User: The target is YybR, a putative bacterial helix-turn-helix transcriptional regulator.

Its sequence: MRIKRLDGKSGCAVEITLSVIGGLWKPLILFHLLHGKKRFMELTRLMPNTTQRMLTLQLRELEADGVIERHMFPQVPPKVEYTLTPLGKSLAPVLISLRDWGQSYRERELSNQQSEVIDA

The starting 71-residue minibinder: SEEEFYETLESLKEFFMVAVLDVPDISVEGAEKLLKELKIILAQIENEELKKIMKAYVETYKAMVEAKKAQ

Co-folded model of the target and the binder:
Amino acid sequence: MRIKRLDGKSGCAVEITLSVIGGLWKPLILFHLLHGKKRFMELTRLMPNTTQRMLTLQLRELEADGVIERHMFPQVPPKVEYTLTPLGKSLAPVLISLRDWGQSYRERELSNQQSEVIDA
Amino acid sequence: SEEEFYETLESLKEFFMVAVLDVPDISVEGAEKLLKELKIILAQIENEELKKIMKAYVETYKAMVEAKKAQ
């Protein structure tokens, strides 16, 4: 369920951000689109752990929230491409921070697993 | 060319798949717009084998739109 709270009653604007980009798939989609426009099948290859059904749902929600655009070209050969809007591009620092934090967290966890195996 | 044929076929499949995956979650009006786009693609295809394939896609999608209208 998508809930947008723009009134600030939640006490933290992070809730607003999560209402737009929250979940596992939306930040991944947006991060890949930082590198340029992508065709639908390119996104499926970049994100093999999701289904095509889930991917289309996430893309529609991101489009409805104004952070991406879908471009359908009914030509021969046809194309379906996705790009960031200017609003979507403004998320770049947020997306990069998510990646950097995730990389650091992963390194910490891998080090802990290695230590536990040795100690056990 | 053989390469051009397969590249076009893969692109037809992609466009069709995106249209199909949308059907459960978009309006009847939205589905009808996608059907029109599929027909626009069909009208532009010159290769007879690709045209036959695209005709089948259009007919499949049309049936899905009609089923959606009946809900």

Where does the binder sit?

Expert: Its two main helices meet the target's Met72, Val80 and a loop carrying Pro74, Pro77 and Pro78. The site extends to Arg39, Phe40 and Met41, and to a polar patch including Gln52, Arg53, Thr56, Arg60 and Arg70. No binder here has been made or tested; all structures and outcomes are predictions. Each trial makes replacements in the best binder so far, called the reference.

User: True or false: Ile41 to Lys would cost the binder some binding.

Expert: True, the predicted loss is large. Ile41, on the second helix, rests against the target's Pro74 and Pro78. Lysine keeps Pro74 but trades Pro78 for Gln75 and Val76. Nearby contacts shift, and binder Gln44 loses its hydrogen bond to the target's Pro74 backbone. The proline rings probably prefer a branched hydrocarbon to a flexible, charged chain.

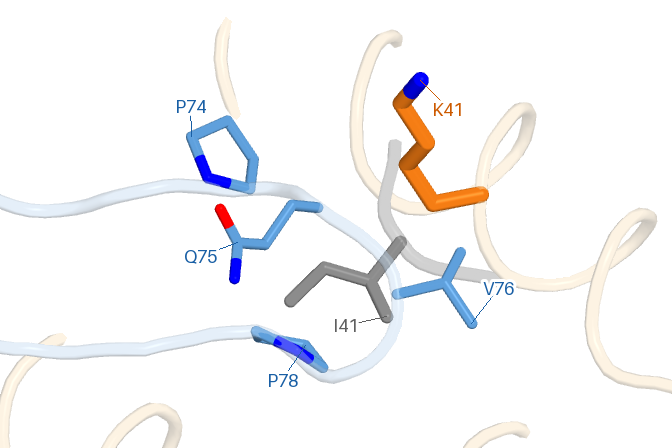
Ile41 to Lys, with the old side chain gray, the new orange, and target Pro74, Gln75, Val76 and Pro78 blue. Here and below, any dashes link polar atoms that lie close in one sampled model; some don't hold up in repeat predictions, and the text doesn't count them.

User: Evaluate Val18 to Asp with Asp25 to Glu: better binder, worse, or equivalent?

Expert: A far worse binder, as modelled. In the reference, first-helix Val18 contacts target Met72 and Val80, while loop residue Asp25 forms a salt bridge with target Arg60. The variant cannot be placed reliably. Charge against a nonpolar patch is a plausible cause, though this trial cannot separate the replacements.

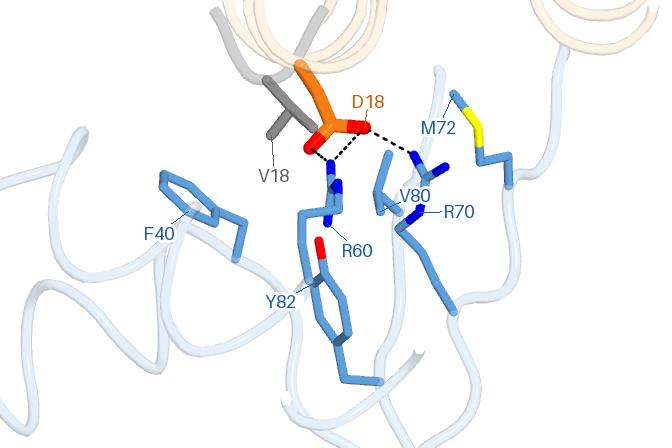
Val18 to Asp, near target Arg60, Arg70, Met72 and Val80.

User: Tell me what Glu14 to Asp with Met17 to Ile does to affinity.

Expert: It lowers predicted affinity. Binder Glu14 pairs with target Arg39 and lies against Phe40 and Met41, hydrogen bonding to their backbone. Aspartate, one carbon shorter, keeps only a contact with Met41. Binder Met17 has no steady partner, and isoleucine just grazes target Gln52. Lost reach at position 14 seems the likelier explanation.

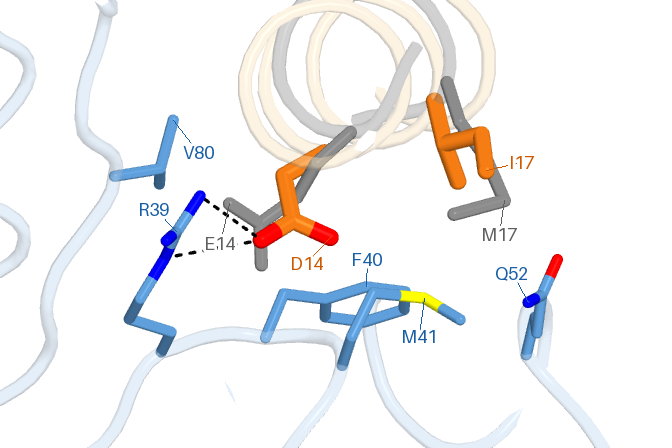
Glu14 to Asp and Met17 to Ile, with target Arg39, Phe40, Met41 and Gln52.

User: How would you describe the impact of Asp22 to Glu on binding?

Expert: Negative, according to the prediction. Both side chains reach from the first helix to form a salt bridge with target Arg70, but the longer glutamate also approaches target Glu63. The like charges probably repel.

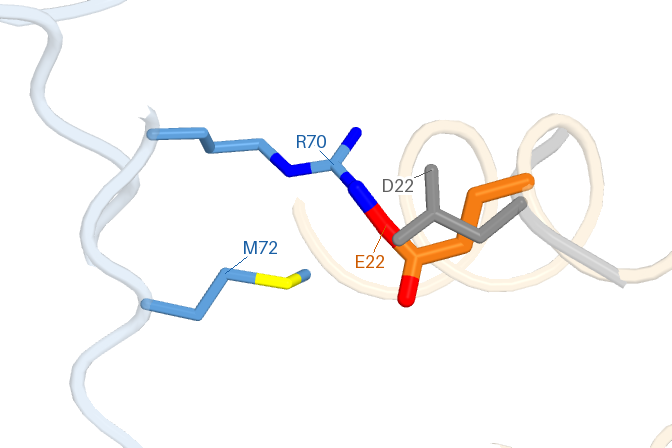
Asp22 to Glu by target Arg70 and Met72, with the old binder laid onto the new pose.

User: How should Ser11 to Val with Ile26 to Trp rank against the reference?

Expert: Far below it in predicted binding. Ser11, on the first helix, sits against target Pro78, while loop residue Ile26 has no lasting target contact. The variant has no dependable placement, so contacts cannot show which enlargement matters.

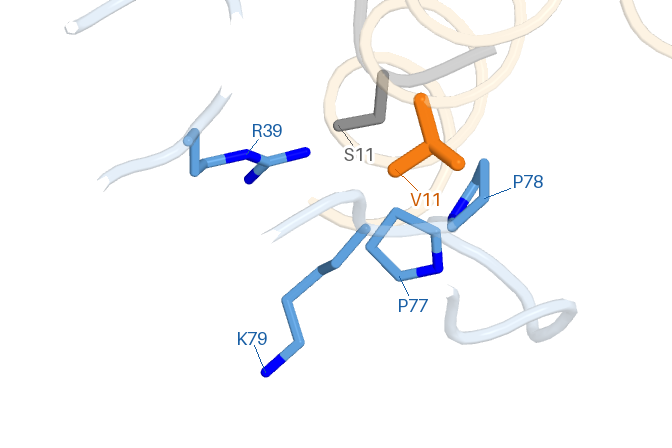
Ser11 to Val, laid onto the earlier pose, near target Arg39, Pro77 and Pro78.

User: How would Val18 to Asp alone change the interaction?

Expert: It is predicted to weaken it greatly, so this replacement is damaging by itself. Aspartate leaves target Met72 and Val80 for salt bridges with Arg60 and Arg70 and a hydrogen bond to Tyr82, while binder Asp25 loses its bridge to Arg60. The new polar contacts apparently cannot repay the lost nonpolar packing and the cost of stripping water from a charge.

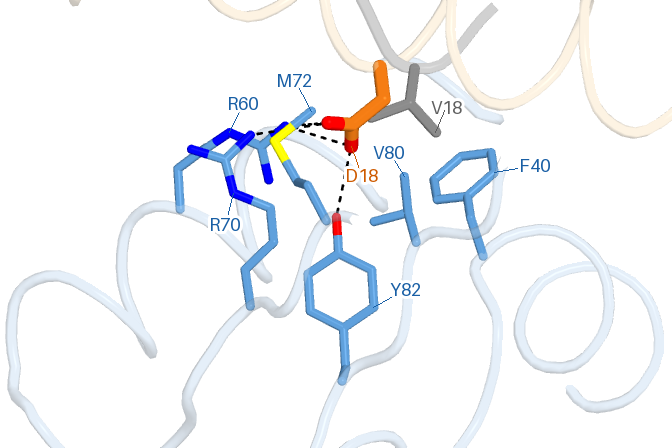
Val18 to Asp, among target Arg60, Arg70, Met72, Val80 and Tyr82.

User: True or false: Ser11 to Phe with Met17 to Gln would cost some binding.

Expert: True, much of the predicted binding is lost, and no trustworthy arrangement emerges. Binder Met17 has no steady contact to lose, whereas Ser11 lies against target Pro78. A phenyl ring may crowd that spot, but the glutamine could also contribute.

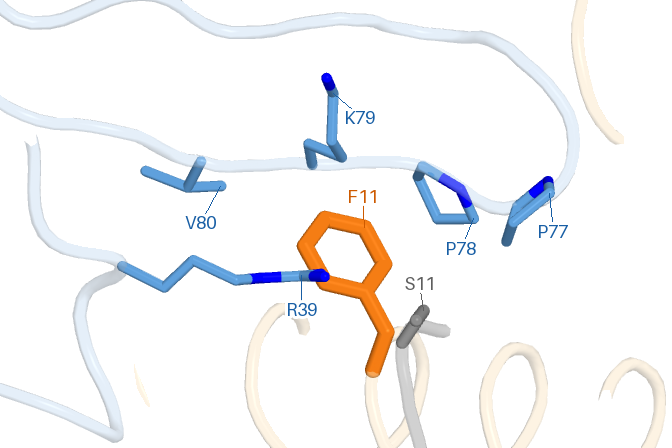
Ser11 to Phe, laid onto the earlier pose, near target Arg39, Pro78 and Lys79.

User: Evaluate Ser11 to Asp with Ile40 to Val: better, worse, or equivalent?

Expert: Far worse, by prediction. Binder position 11 exchanges its contact with target Pro78 for a salt bridge with Arg39. On the second helix, valine settles against target Pro74, which isoleucine only brushes. These contacts do not readily explain so large a drop.

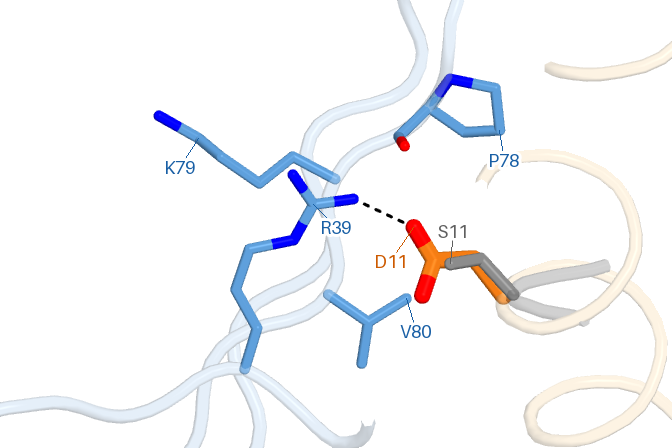
Ser11 to Asp by target Arg39 and Pro78, with the old binder laid onto the new pose.

User: Tell me what Phe15 to Asp does to affinity.

Expert: It sharply lowers expected affinity. From the first helix, the Phe15 ring spans target Met72, Pro74, Pro78 and Val80. With aspartate, the binder's position becomes uncertain. A small, charged group presumably cannot cover this broad nonpolar surface.

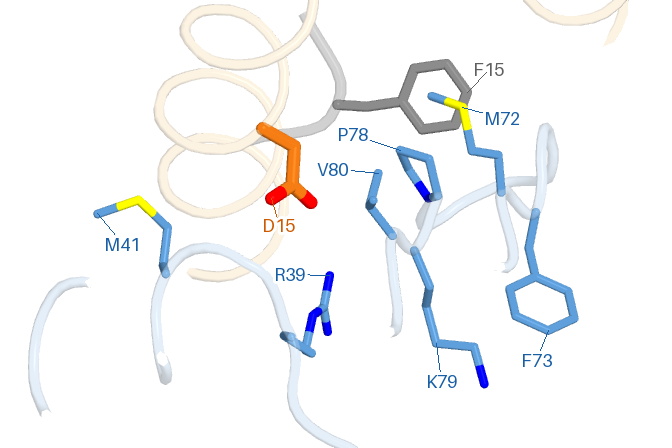
Phe15 to Asp, laid onto the earlier pose, facing target Met72, Pro78 and Val80.

User: How would you describe the impact of Leu21 to Phe?

Expert: Most likely negligible for predicted binding, so leucine stays. Late in the first helix, Leu21 touches target Thr56. Phenylalanine also reaches Gln52 and Arg53, and its backbone hydrogen bonds to Arg60. Extra hydrocarbon may earn little on such a polar patch.

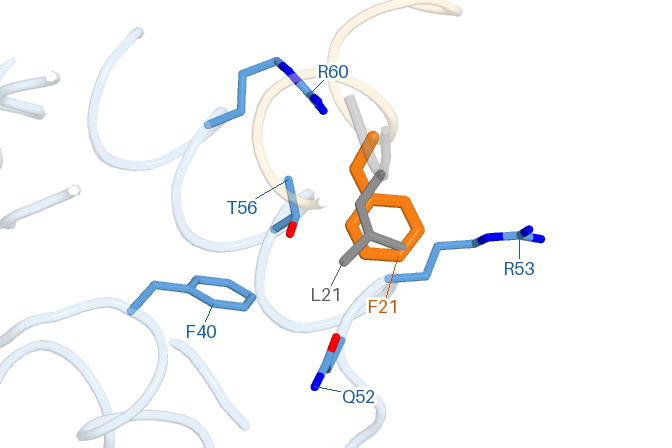
Leu21 to Phe, alongside target Gln52, Arg53, Thr56 and Arg60.

User: How should Glu37 to Phe rank against the reference?

Expert: Above it in predicted binding, and this variant becomes the reference. Glu37, on the second helix, leans on target Pro74; phenylalanine covers both Pro74 and Met72. An aromatic ring probably suits these nonpolar neighbours better than a carboxylate, extending the patch that binder Phe15 already covers.

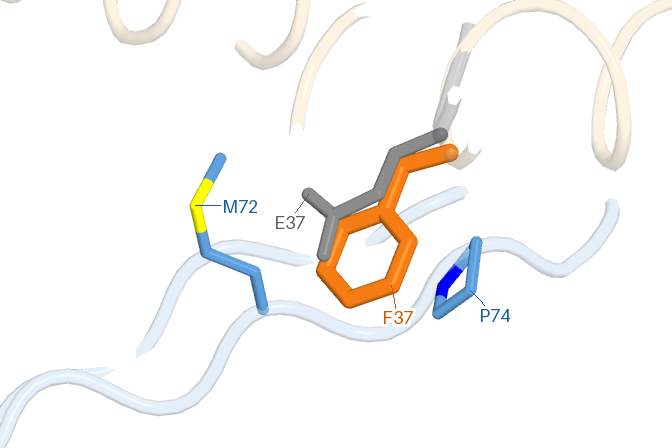
Glu37 to Phe, beside target Met72 and Pro74.

User: How would Glu14 to Tyr with Asp22 to Tyr change the interaction?

Expert: It would be expected to weaken it severely. In the new reference, Glu14 holds target Arg39 and the backbone of Phe40 and Met41, while Asp22 bridges target Arg60 and Arg70. The variant finds no convincing fit, plausibly because bulky, neutral rings cannot replace those charge pairs.

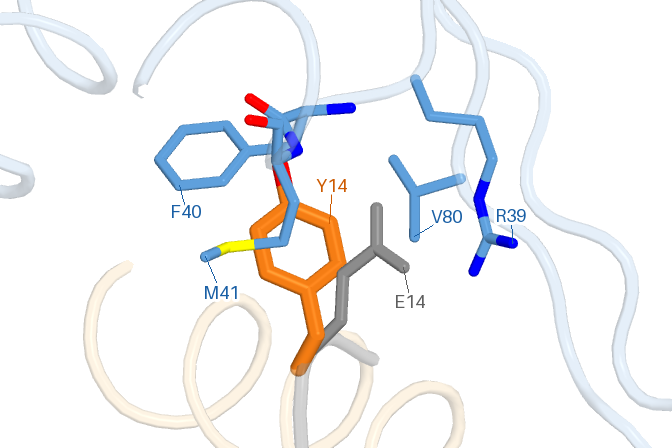
Glu14 to Tyr, laid onto the earlier pose, near target Arg39, Phe40 and Met41.

User: True or false: Glu14 to Lys would cost some binding.

Expert: True, computed binding falls steeply, and the complex cannot be modelled with confidence. Lysine would bring positive charge toward target Arg39 and, unlike glutamate, cannot accept hydrogen bonds through its side chain from the Phe40 and Met41 backbone. This spot appears to need an acid.

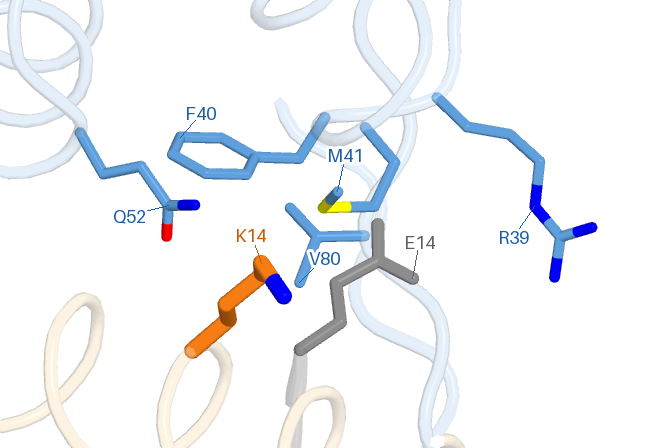
Glu14 to Lys, with target Arg39, Phe40 and Met41.

User: Evaluate Phe15 to Tyr with Asp22 to Asn: better, worse, or equivalent?

Expert: Much worse in the prediction, with no reliable bound arrangement. Tyrosine adds a hydroxyl where Phe15 meets target Met72, Pro74, Pro78, Lys79 and Val80. Asparagine removes the charge that pairs with target Arg60 and Arg70. Either change, or both, could be responsible.

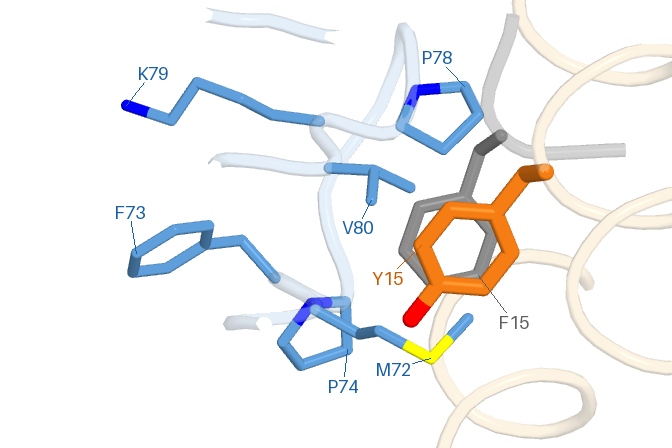
Phe15 to Tyr, among target Met72, Pro74, Pro78 and Val80.

User: Tell me what Leu12 to Val with Met17 to Ile does to affinity.

Expert: It raises predicted affinity, and both first-helix replacements join Phe37 in the reference. Valine keeps leucine's contact with target Pro78. Met17 by now rests against target Phe40 and Gln52, which isoleucine only skims. The contacts do not explain the gain, and neither replacement can take sole credit.

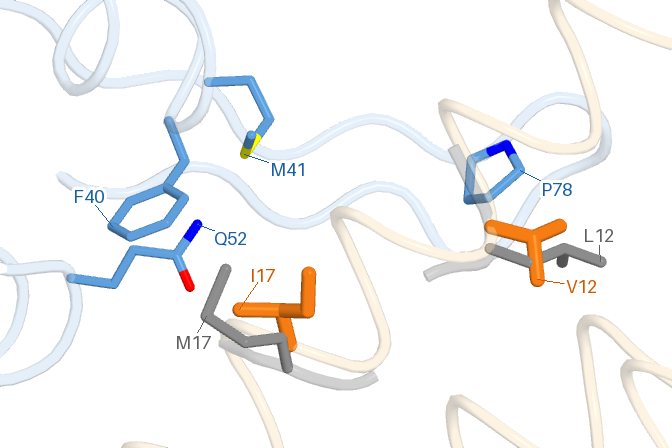
Leu12 to Val and Met17 to Ile, with target Phe40, Met41, Gln52 and Pro78.

User: How would you describe the impact of Pro24 to Ile?

Expert: Negligible, as modelled, so proline stays. Either side chain in this binder loop makes only glancing contact with target Arg53, which suggests the position contributes little to the interface.

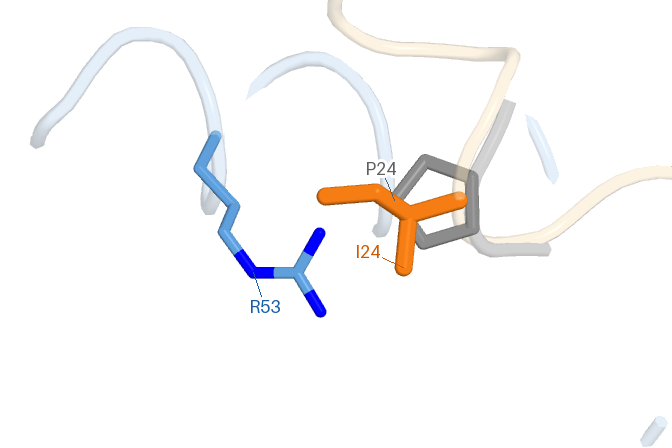
Pro24 to Ile, near target Arg53.

User: Which design is best overall?

Expert: The one carrying Leu12 to Val, Met17 to Ile and Glu37 to Phe. It is predicted to bind far better than the start, with a confidently modelled interface.

Its sequence: SEEEFYETLESVKEFFIVAVLDVPDISVEGAEKLLKFLKIILAQIENEELKKIMKAYVETYKAMVEAKKAQ

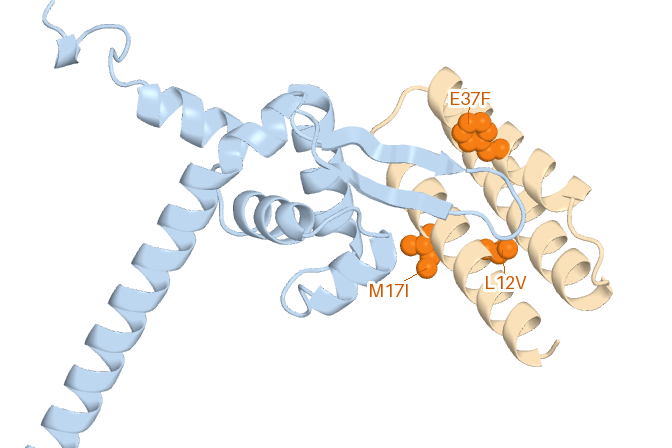
The final complex, with the target pale blue, the binder pale orange and the changed side chains as orange spheres.

User: What does this target want from a binder?

Expert: The predictions favor a nonpolar centre over target Met72, Pro74, Pro78 and Val80, supplied by binder Phe15, Val18 and Ile41 and extended by Phe37. Around it, they favor acids of suitable length: Glu14 for target Arg39 and the neighbouring backbone, and Asp22 for target Arg60 and Arg70. Binder Asp25 also pairs with target Arg53 and Arg60, though no trial isolates it. Val12 and Ile17 are favored together.

They argue against charge at binder positions 15, 18 and 41, even where it creates salt bridges, and against reversing the charge of Glu14 or lengthening Asp22. Keeping Ser11 looks prudent, although its replacements all come paired with others. Larger nonpolar side chains at positions 21 and 24 bring no predicted benefit.